A tryptophan on an exposed helix sits at the middle of this binding site, with a methionine and phenylalanines beside it and several glutamates around the rim. The target is the EIF-4F 25 kDa subunit of tapeworms (Eucestoda), and the binder is a helical miniprotein of 72 residues. All structures here are computed, and every effect on binding is inferred from those models, not measured.

Target: MLHFNFSWNFYVFSYGLGRAWEESMQKIVTFSTVEHFWSIMFHTLPPSEIANGTDLYVFKDGIQPMWEDPKNQHGGRWLINYTHDIHDPYWEELLMLIVGNSWDTEQESEEICGAVFQPRARGVKISLWTSDCEDEESIMRIGRRVKEVLNYPDRLLYQTVQQQQNAPKGQDLAQGKYFV

Starting binder: SDELLEDLRQIRKVGKEVKAEVKKERGGSSVQFSDKEVEAILKRTFDIMLKDPKLAEKLKKYKNIDFSIKFQ

Modelled complex:
């Protein structure tokens, strides 16, 4: 078996009536190998077929997929917003990038926390969470690498956890601390 | 590593073609694949890749492949 540099947890979040958040967030599997990664991907519907309101999380083992985790609370996210496409390549490209650990430096690699896929009626949000929102050098290298690997044509925005927490309810943030 | 990312991309490319063939064989339903179907798809994918002269050398390191995984 070929091992990744990290072990990862795959979660599915499903909005359910009358359920607590913890019951809606389900840890499906932990994986650390190429073989098991593809087993998970082939058990999962294509990104374009996943129901709106079903969110996917892939986070390093030891980091909970929530802002309150010590690795997340002083960090932020690179955010990609796009229109639904039956040929949606972006989620799987992002996952291959992070589990493949294709970064320039160890510091960039260590700052990766996880990725989130959020399909909605209006479009898709994909996020890459990082642990240190003040490390501009690593954040910019990560963002440029994400844009390159995904061949994404538009601007990516980096938003800190604090910016997200302070945002008015029901409004999308138009600004970020960094962009690429 | 850049090499691992490229390996993952090649597996994805071949795997999607095999997945589409298996989906047609079962009638084209959007139902999730069973454990046995996923194992068969992955085995076919790696068998194809190991027979391709362009890919075989890159993939020697995937000896003793075990596709079984236990979901929670």
């Amino acid at each position: 078996m070929l091992h990744f540099n990290f072990s990862w947890n795959f979660y599915v979040f499903s909005y359910g009536l009358g359920r607590a958040w913890e019951e809606s967030m389900q840890k499906i599997v932990t994986f650390s190998t190429v073989e098991h990664f593809w087993s998970i991907m082939f058990h999962t519907l294509p990104p374009s077929e996943i129901a709106n309101g079903t969110d996917l999380y892939v986070f390093k083992d030891g980091i909970q997929p929530m802002w309150e985790d010590p690795k997340n609370q002083h960090g932020g996210r690179w955010l990609i917003n796009y229109t639904h496409d039956i040929h949606d390549p972006y989620w799987e490209e992002l996952l291959m990038l992070i589990v493949g650990n294709s970064w320039d430096t160890e510091q960039e690699s260590e700052e990766i926390c996880g990725a989130v896929f959020q399909p909605r009626a209006r479009g898709v949000k994909i996020s890459l969470w990082t642990s240190d929102c003040e490390d501009e050098e690593s954040i910019m290298r990560i963002g440029r690498r994400v844009k390159e690997v995904l061949n994404y044509p538009d601007r990516l925005l980096y938003q800190t956890v604090q910016q997200q927490q302070n945002a008015p309810k029901g409004q999308d943030l138009a600004q970020g601390k960094y962009f690429v | 590593s850049d090499e691992l990312l490229e390996d993952l991309r090649q597996i994805r490319k071949v795997g999607k073609e095999v997945k589409a063939e298996v989906k047609k064989e079962r009638g084209g339903s959007s139902v999730q694949f069973s454990d046995k179907e996923v194992e068969a798809i992955l085995k076919r994918t790696f068998d194809i890749m190991l027979k391709d002269p362009k890919l075989a050398e890159k993939l020697k390191k995937y000896k003793n492949i075990d596709f079984s995984i236990k979901f929670q």

The binder's helix 1 lies across target W38 and M96, helix 2 covers target F42 and H43, and helices 3 and 4 reach target L2, E35 and H36. Mutations are always in the binder. Each variant is compared with the parent, the best design so far.

What does R12M do in helix 1, where the arginine rests against target W38 and M96 and forms salt bridges with target E92 and E93?

Prediction: The mutation is harmless, and the parent stays. Methionine gives up both salt bridges but touches target M41, F42 and M96, so added nonpolar contact may offset the lost charge pairs.

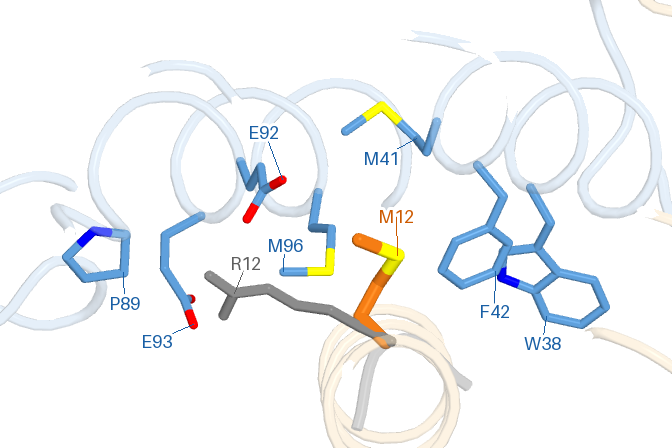
R12M, with the old side chain gray, the new one orange, and target residues including W38, M41, F42 and M96 blue. These views use one predicted model apiece and draw its polar contacts as dashes; some don't hold up in repeat predictions, and the text doesn't count them.

How does L4Y/I11M/R12E fare? Besides R12, it replaces two helix 1 residues: L4, against target F4 and G100, and I11, against target W38.

Prediction: It is severely damaging, and the binder cannot be placed reliably. A glutamate facing target E92 and E93 would plausibly be repelled, though the other mutations may share the blame.

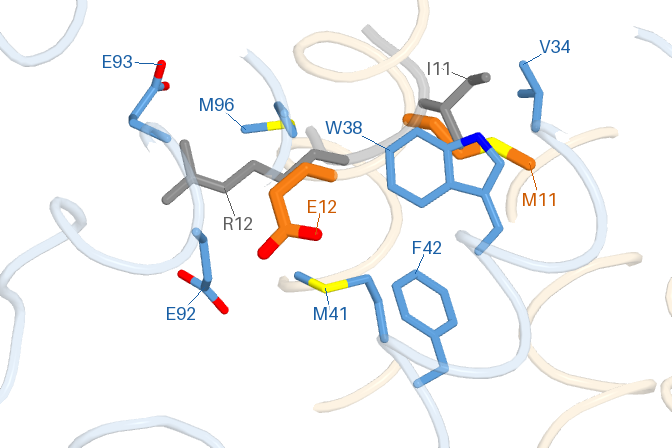
R12E and I11M near target W38, E92, E93 and M96.

What happens with L8Y, at a helix 1 leucine nestled among target F4, V34, F37, W38 and M96?

Prediction: Modelled affinity decreases sharply. Tyrosine keeps only target V34, W38 and M96, and binder S1 loses its backbone hydrogen bonds to target G100 and N101. The ring is probably too bulky for this hollow and displaces the start of the helix.

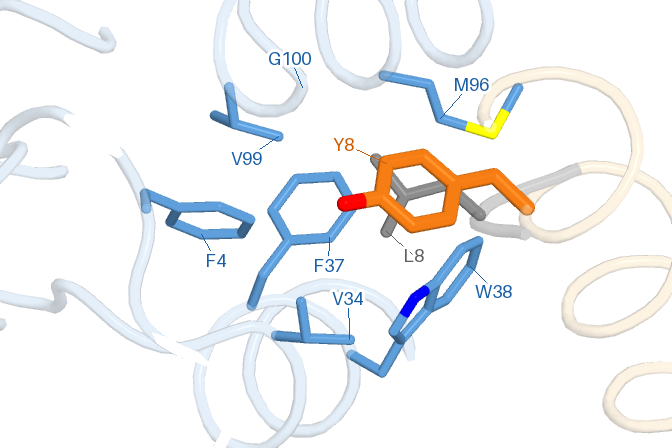
L8Y among target F4, V34, F37, W38 and M96.

What about R12L/L42V/F71K? Alongside the salt-bridging R12, it changes L42 in helix 2, which meets target W38, S39 and F42, and F71 in helix 4, which meets target V29, I40 and H43.

Prediction: The combination is very harmful. L12 touches target M41, E92 and M96, V42 retains only target F42, and K71 finds no lasting partner. Since position 12 accepts methionine, lost packing at 42 and 71 is the likelier cause, but neither is isolated.

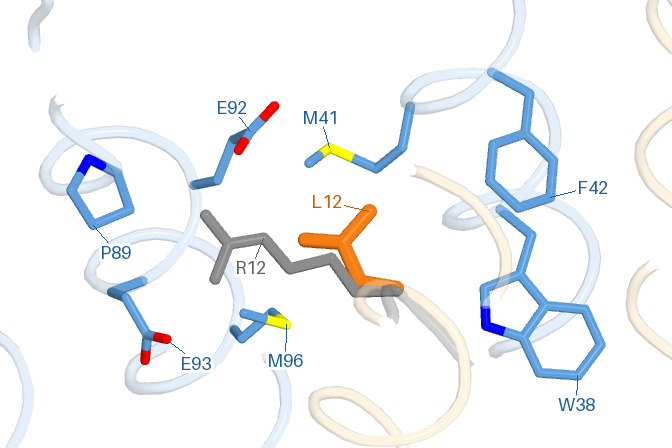
R12L beside target W38, M41, E92 and M96.

What follows from I41K, where the helix 2 isoleucine leans on target F42?

Prediction: Computed affinity decreases greatly, and no dependable pose emerges. The target's aromatic ring probably needs a nonpolar cover, and burying a charge there would be costly.

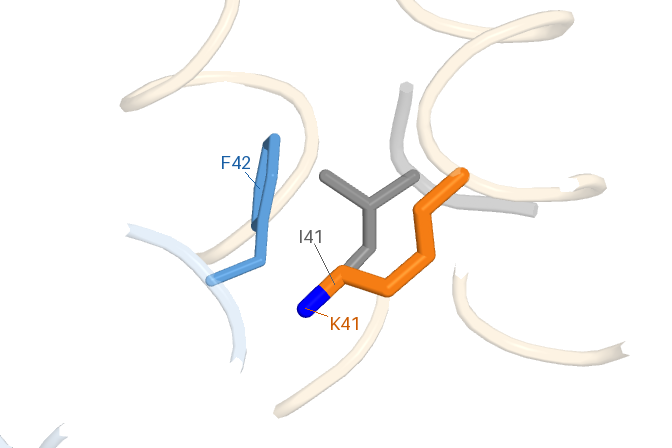
I41K next to target F42.

And L42R, at the neighboring leucine that spans target W38, S39 and F42?

Prediction: This is highly damaging, leaving the binder's placement uncertain. A long, charged arginine likely cannot be accommodated between the two aromatic residues.

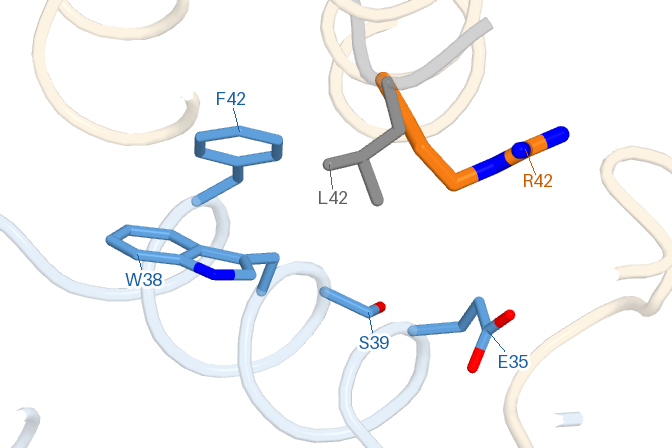
L42R with target E35, W38, S39 and F42.

How does R9V/R12K/D66L compare? In helix 1, R9 pairs with target E93, touches target M96 and hydrogen-bonds to the backbone of target V149, while R12 bridges target E92 and E93. Loop residue D66 only grazes target M1, E35 and H36.

Prediction: The set is harmful. V9 keeps just target M96, K12 holds its packing and the bridge to target E92, and L66 makes no stable contact. Both bridges to target E93 disappear, as does the one from binder K16 to target E92, and together these losses may explain the decline.

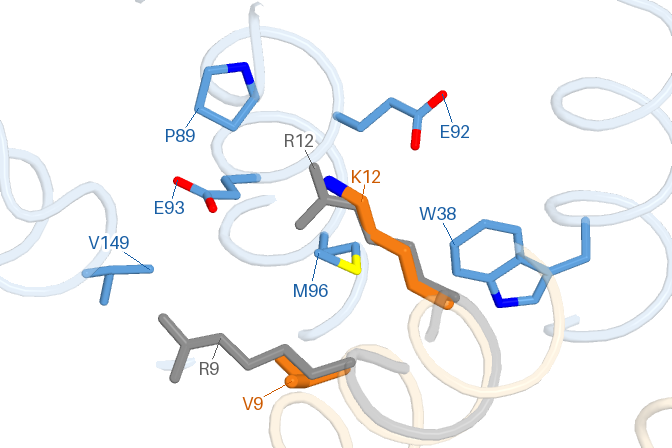
R12K and R9V near target W38, E92, E93, M96 and V149.

What does V31N do at a loop valine with no consistent target contact?

Prediction: It is helpful, and this variant becomes the parent. Asparagine lies against target P46 and E49 and hydrogen-bonds to the latter. A short polar side chain seems to suit this acidic edge, offering a donor that valine lacks.

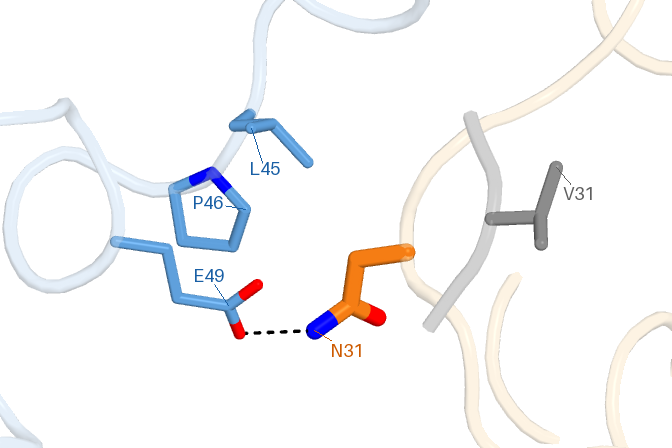
V31N near target L45, P46 and E49, with the old binder laid onto the new pose.

What comes of K19A, where the helix 1 lysine lies against target F42?

Prediction: Modelled affinity increases, and A19 is carried forward. Alanine still touches target F42, while binder K16 regains a salt bridge to target E92 that lapsed with V31N, and the backbone of binder F67 bonds to target S39. Removing bulk and charge beside the ring may let the binder seat better.

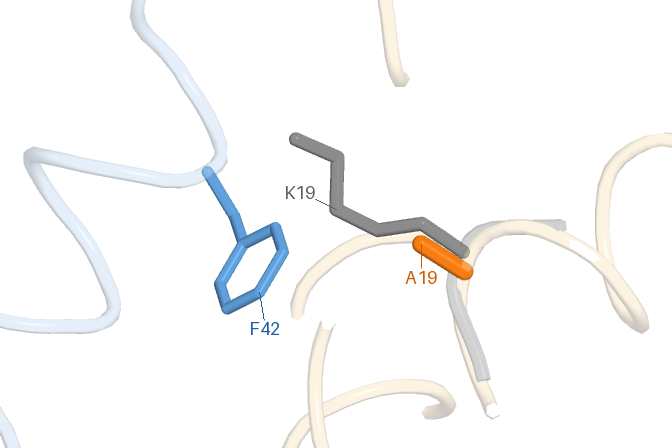
K19A beside target F42.

Does I65Y matter, at a loop isoleucine in contact with target E35?

Prediction: It is tolerated but not kept. Tyrosine only brushes target E35, which suggests that the original contact contributes little.

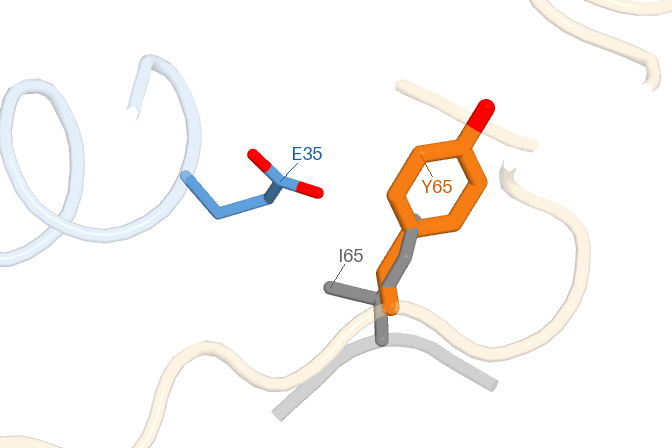
I65Y beside target E35.

What is the effect of K61G, where the helix 3 lysine touches target L2?

Prediction: Expected affinity is essentially unchanged, and the parent stands. Glycine makes only glancing contact with target M1, so the lysine's packing appears dispensable.

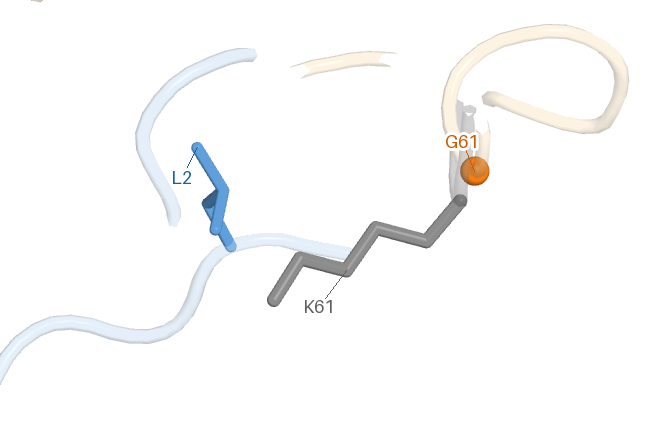
K61G near target L2.

What about R9K, at the arginine that engages target E93, M96 and V149?

Prediction: The swap is harmless, though not adopted. Lysine keeps target M96 but loses the salt bridge and hydrogen bond, while binder L5 picks up target L97. Those polar links seem expendable, at least with binder R12 in place.

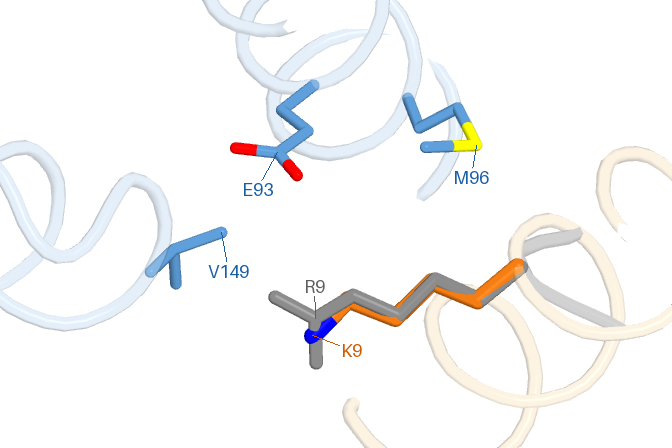
R9K with target E93, M96 and V149.

How does N31G/K70P/Q72K fare? N31 touches target P46 and bonds to target E49, K70 in helix 4 skims target I28 and V29, and the terminal Q72 holds target I28 through packing and a backbone hydrogen bond.

Prediction: Computed affinity decreases. G31 scarcely reaches target L45, P70 just grazes target H36, and K72 has no steady partner. Losing the asparagine's bond probably hurts, given its earlier benefit, but proline may also distort helix 4, and the effects cannot be separated.

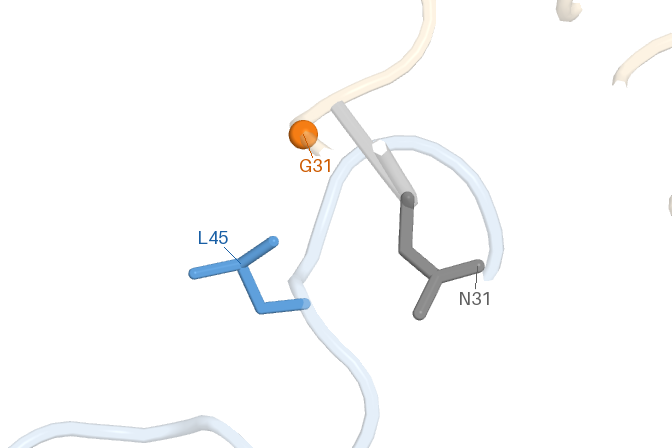
N31G near target L45, with the old binder laid onto the new pose.

What does V38K do in helix 2, where valine fits against target S39, F42 and H43?

Prediction: It is strongly harmful. Lysine still touches target F42 and H43 and even bonds to the former's backbone, but binder N31 loses target P46 and E49, and binder K16 loses target E92. The longer side chain seems to shift the binder, costing more than one hydrogen bond repays.

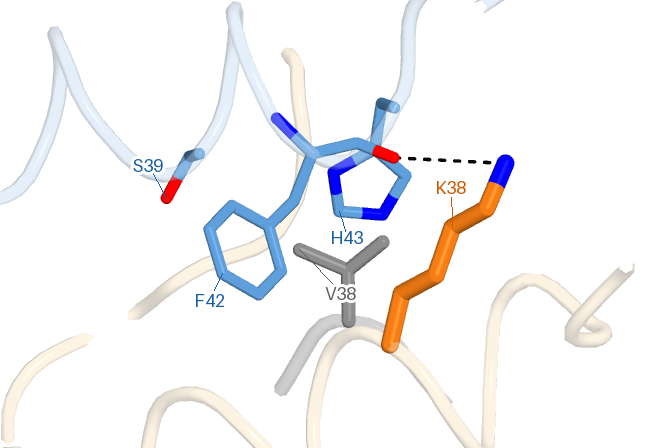
V38K against target S39, F42 and H43.

What happens with K61G/I65Y/K70L? In the parent, K61 contacts target L2, I65 contacts target E35, and K70 hardly reaches target I28 and V29.

Prediction: The trio is advantageous and becomes the parent. G61 brushes target M1, Y65 rests on target M1 and E35, and L70 settles on target E35 and H36. Binder Y62 gains hydrogen bonds to target E35 and the backbone of target L2, and binder F71 gains target S39. The first two mutations are neutral alone, which points to the leucine or to cooperation among them.

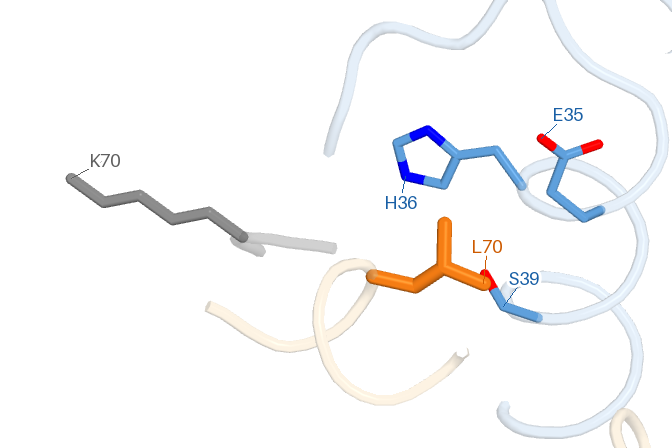
K70L by target E35, H36 and S39, with the old binder laid onto the new pose.

How does F71M compare, now that this helix 4 phenylalanine lies on target S39 and H43?

Prediction: It is damaging. Methionine touches target I28 instead, and binder Y62 loses its contact with target M1 and its bond to target L2. The rigid ring probably helps hold the binder's C-terminal region in position.

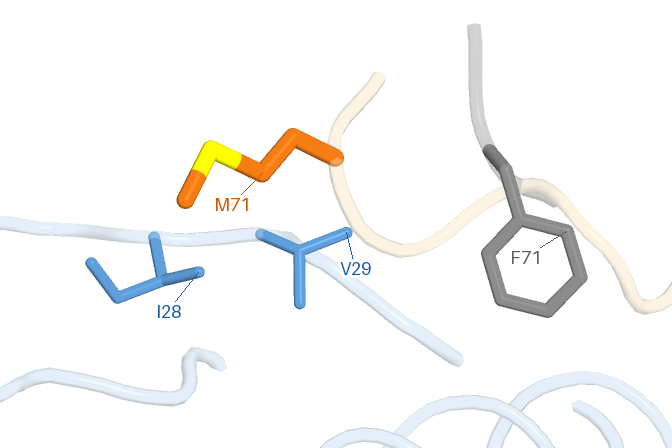
F71M near target I28 and V29, with the old binder laid onto the new pose.

What follows from Y62K? This helix 3 tyrosine packs against target M1 and E35 and hydrogen-bonds to that glutamate and the backbone of target L2.

Prediction: Modelled affinity decreases steeply. Lysine retains only target M1, binder Y65 loses that same residue, and binder L70 leaves target E35 and H36. A positive charge near the glutamate apparently cannot replace a ring that both packs and hydrogen-bonds.

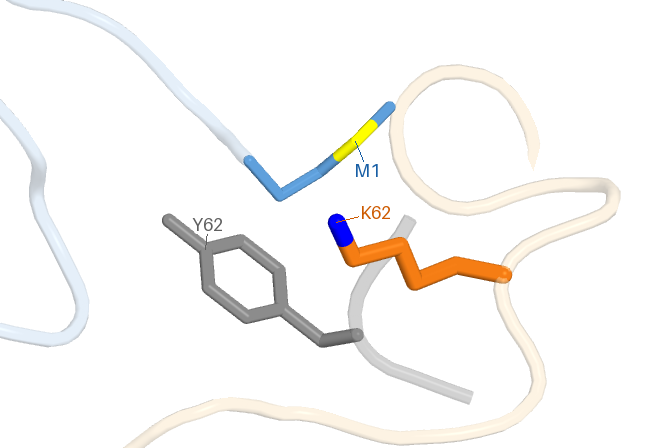
Y62K beside target M1, with the old binder laid onto the new pose.

And L70K, which restores lysine where leucine lies against target E35 and H36?

Prediction: The reversal is harmful. Lysine makes only faint contact with target I28, and binder Y62 loses its links to target M1 and L2. Because binder G61 and Y65 remain, this isolates a contribution from the leucine, which likely steadies the neighboring contacts.

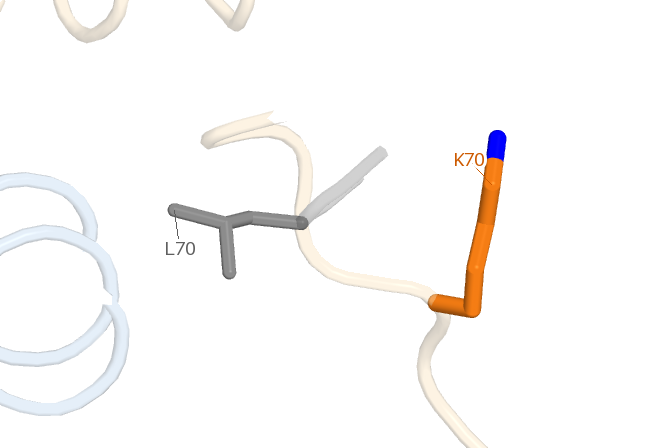
L70K, with the old binder laid onto the new pose and no target residue close enough to draw.

The best design is V31N/K19A/K61G/I65Y/K70L, with a confidently modelled interface and predicted affinity far above that of the start.

Final binder: SDELLEDLRQIRKVGKEVAAEVKKERGGSSNQFSDKEVEAILKRTFDIMLKDPKLAEKLKGYKNYDFSILFQ

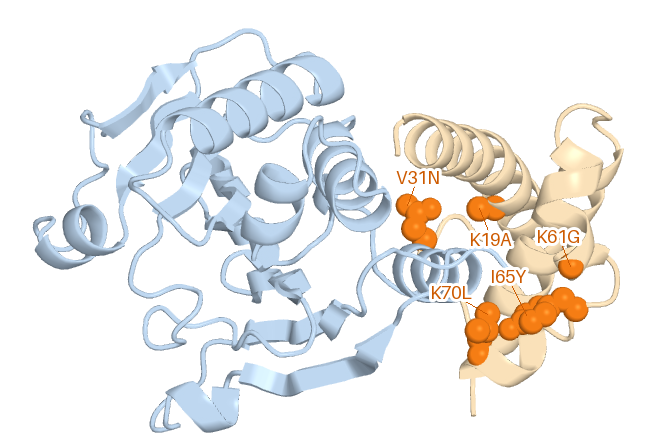
The final complex, with the target pale blue, the binder pale orange and side chains that differ from the start as orange spheres.

The predictions favor a closely fitted nonpolar core over target W38, F42 and M96, supplied by binder L8, V38, I41 and L42. Beside target F42, alanine is preferred to lysine at binder position 19. Toward target E92 and E93, the binder's basic residues form salt bridges but allow some latitude, since R9K and R12M are each tolerated alone.

At the edges, the models favor asparagine at binder position 31 to bond with target E49, tyrosine at 62 to link the target's N-terminus and E35, leucine at 70 against target E35 and H36, and phenylalanine at 71 against target S39 and H43. They argue against a bulky ring at binder position 8, long positive side chains at 38, 41 or 42, lysine at 62 or 70, and a flexible replacement for the ring at 71.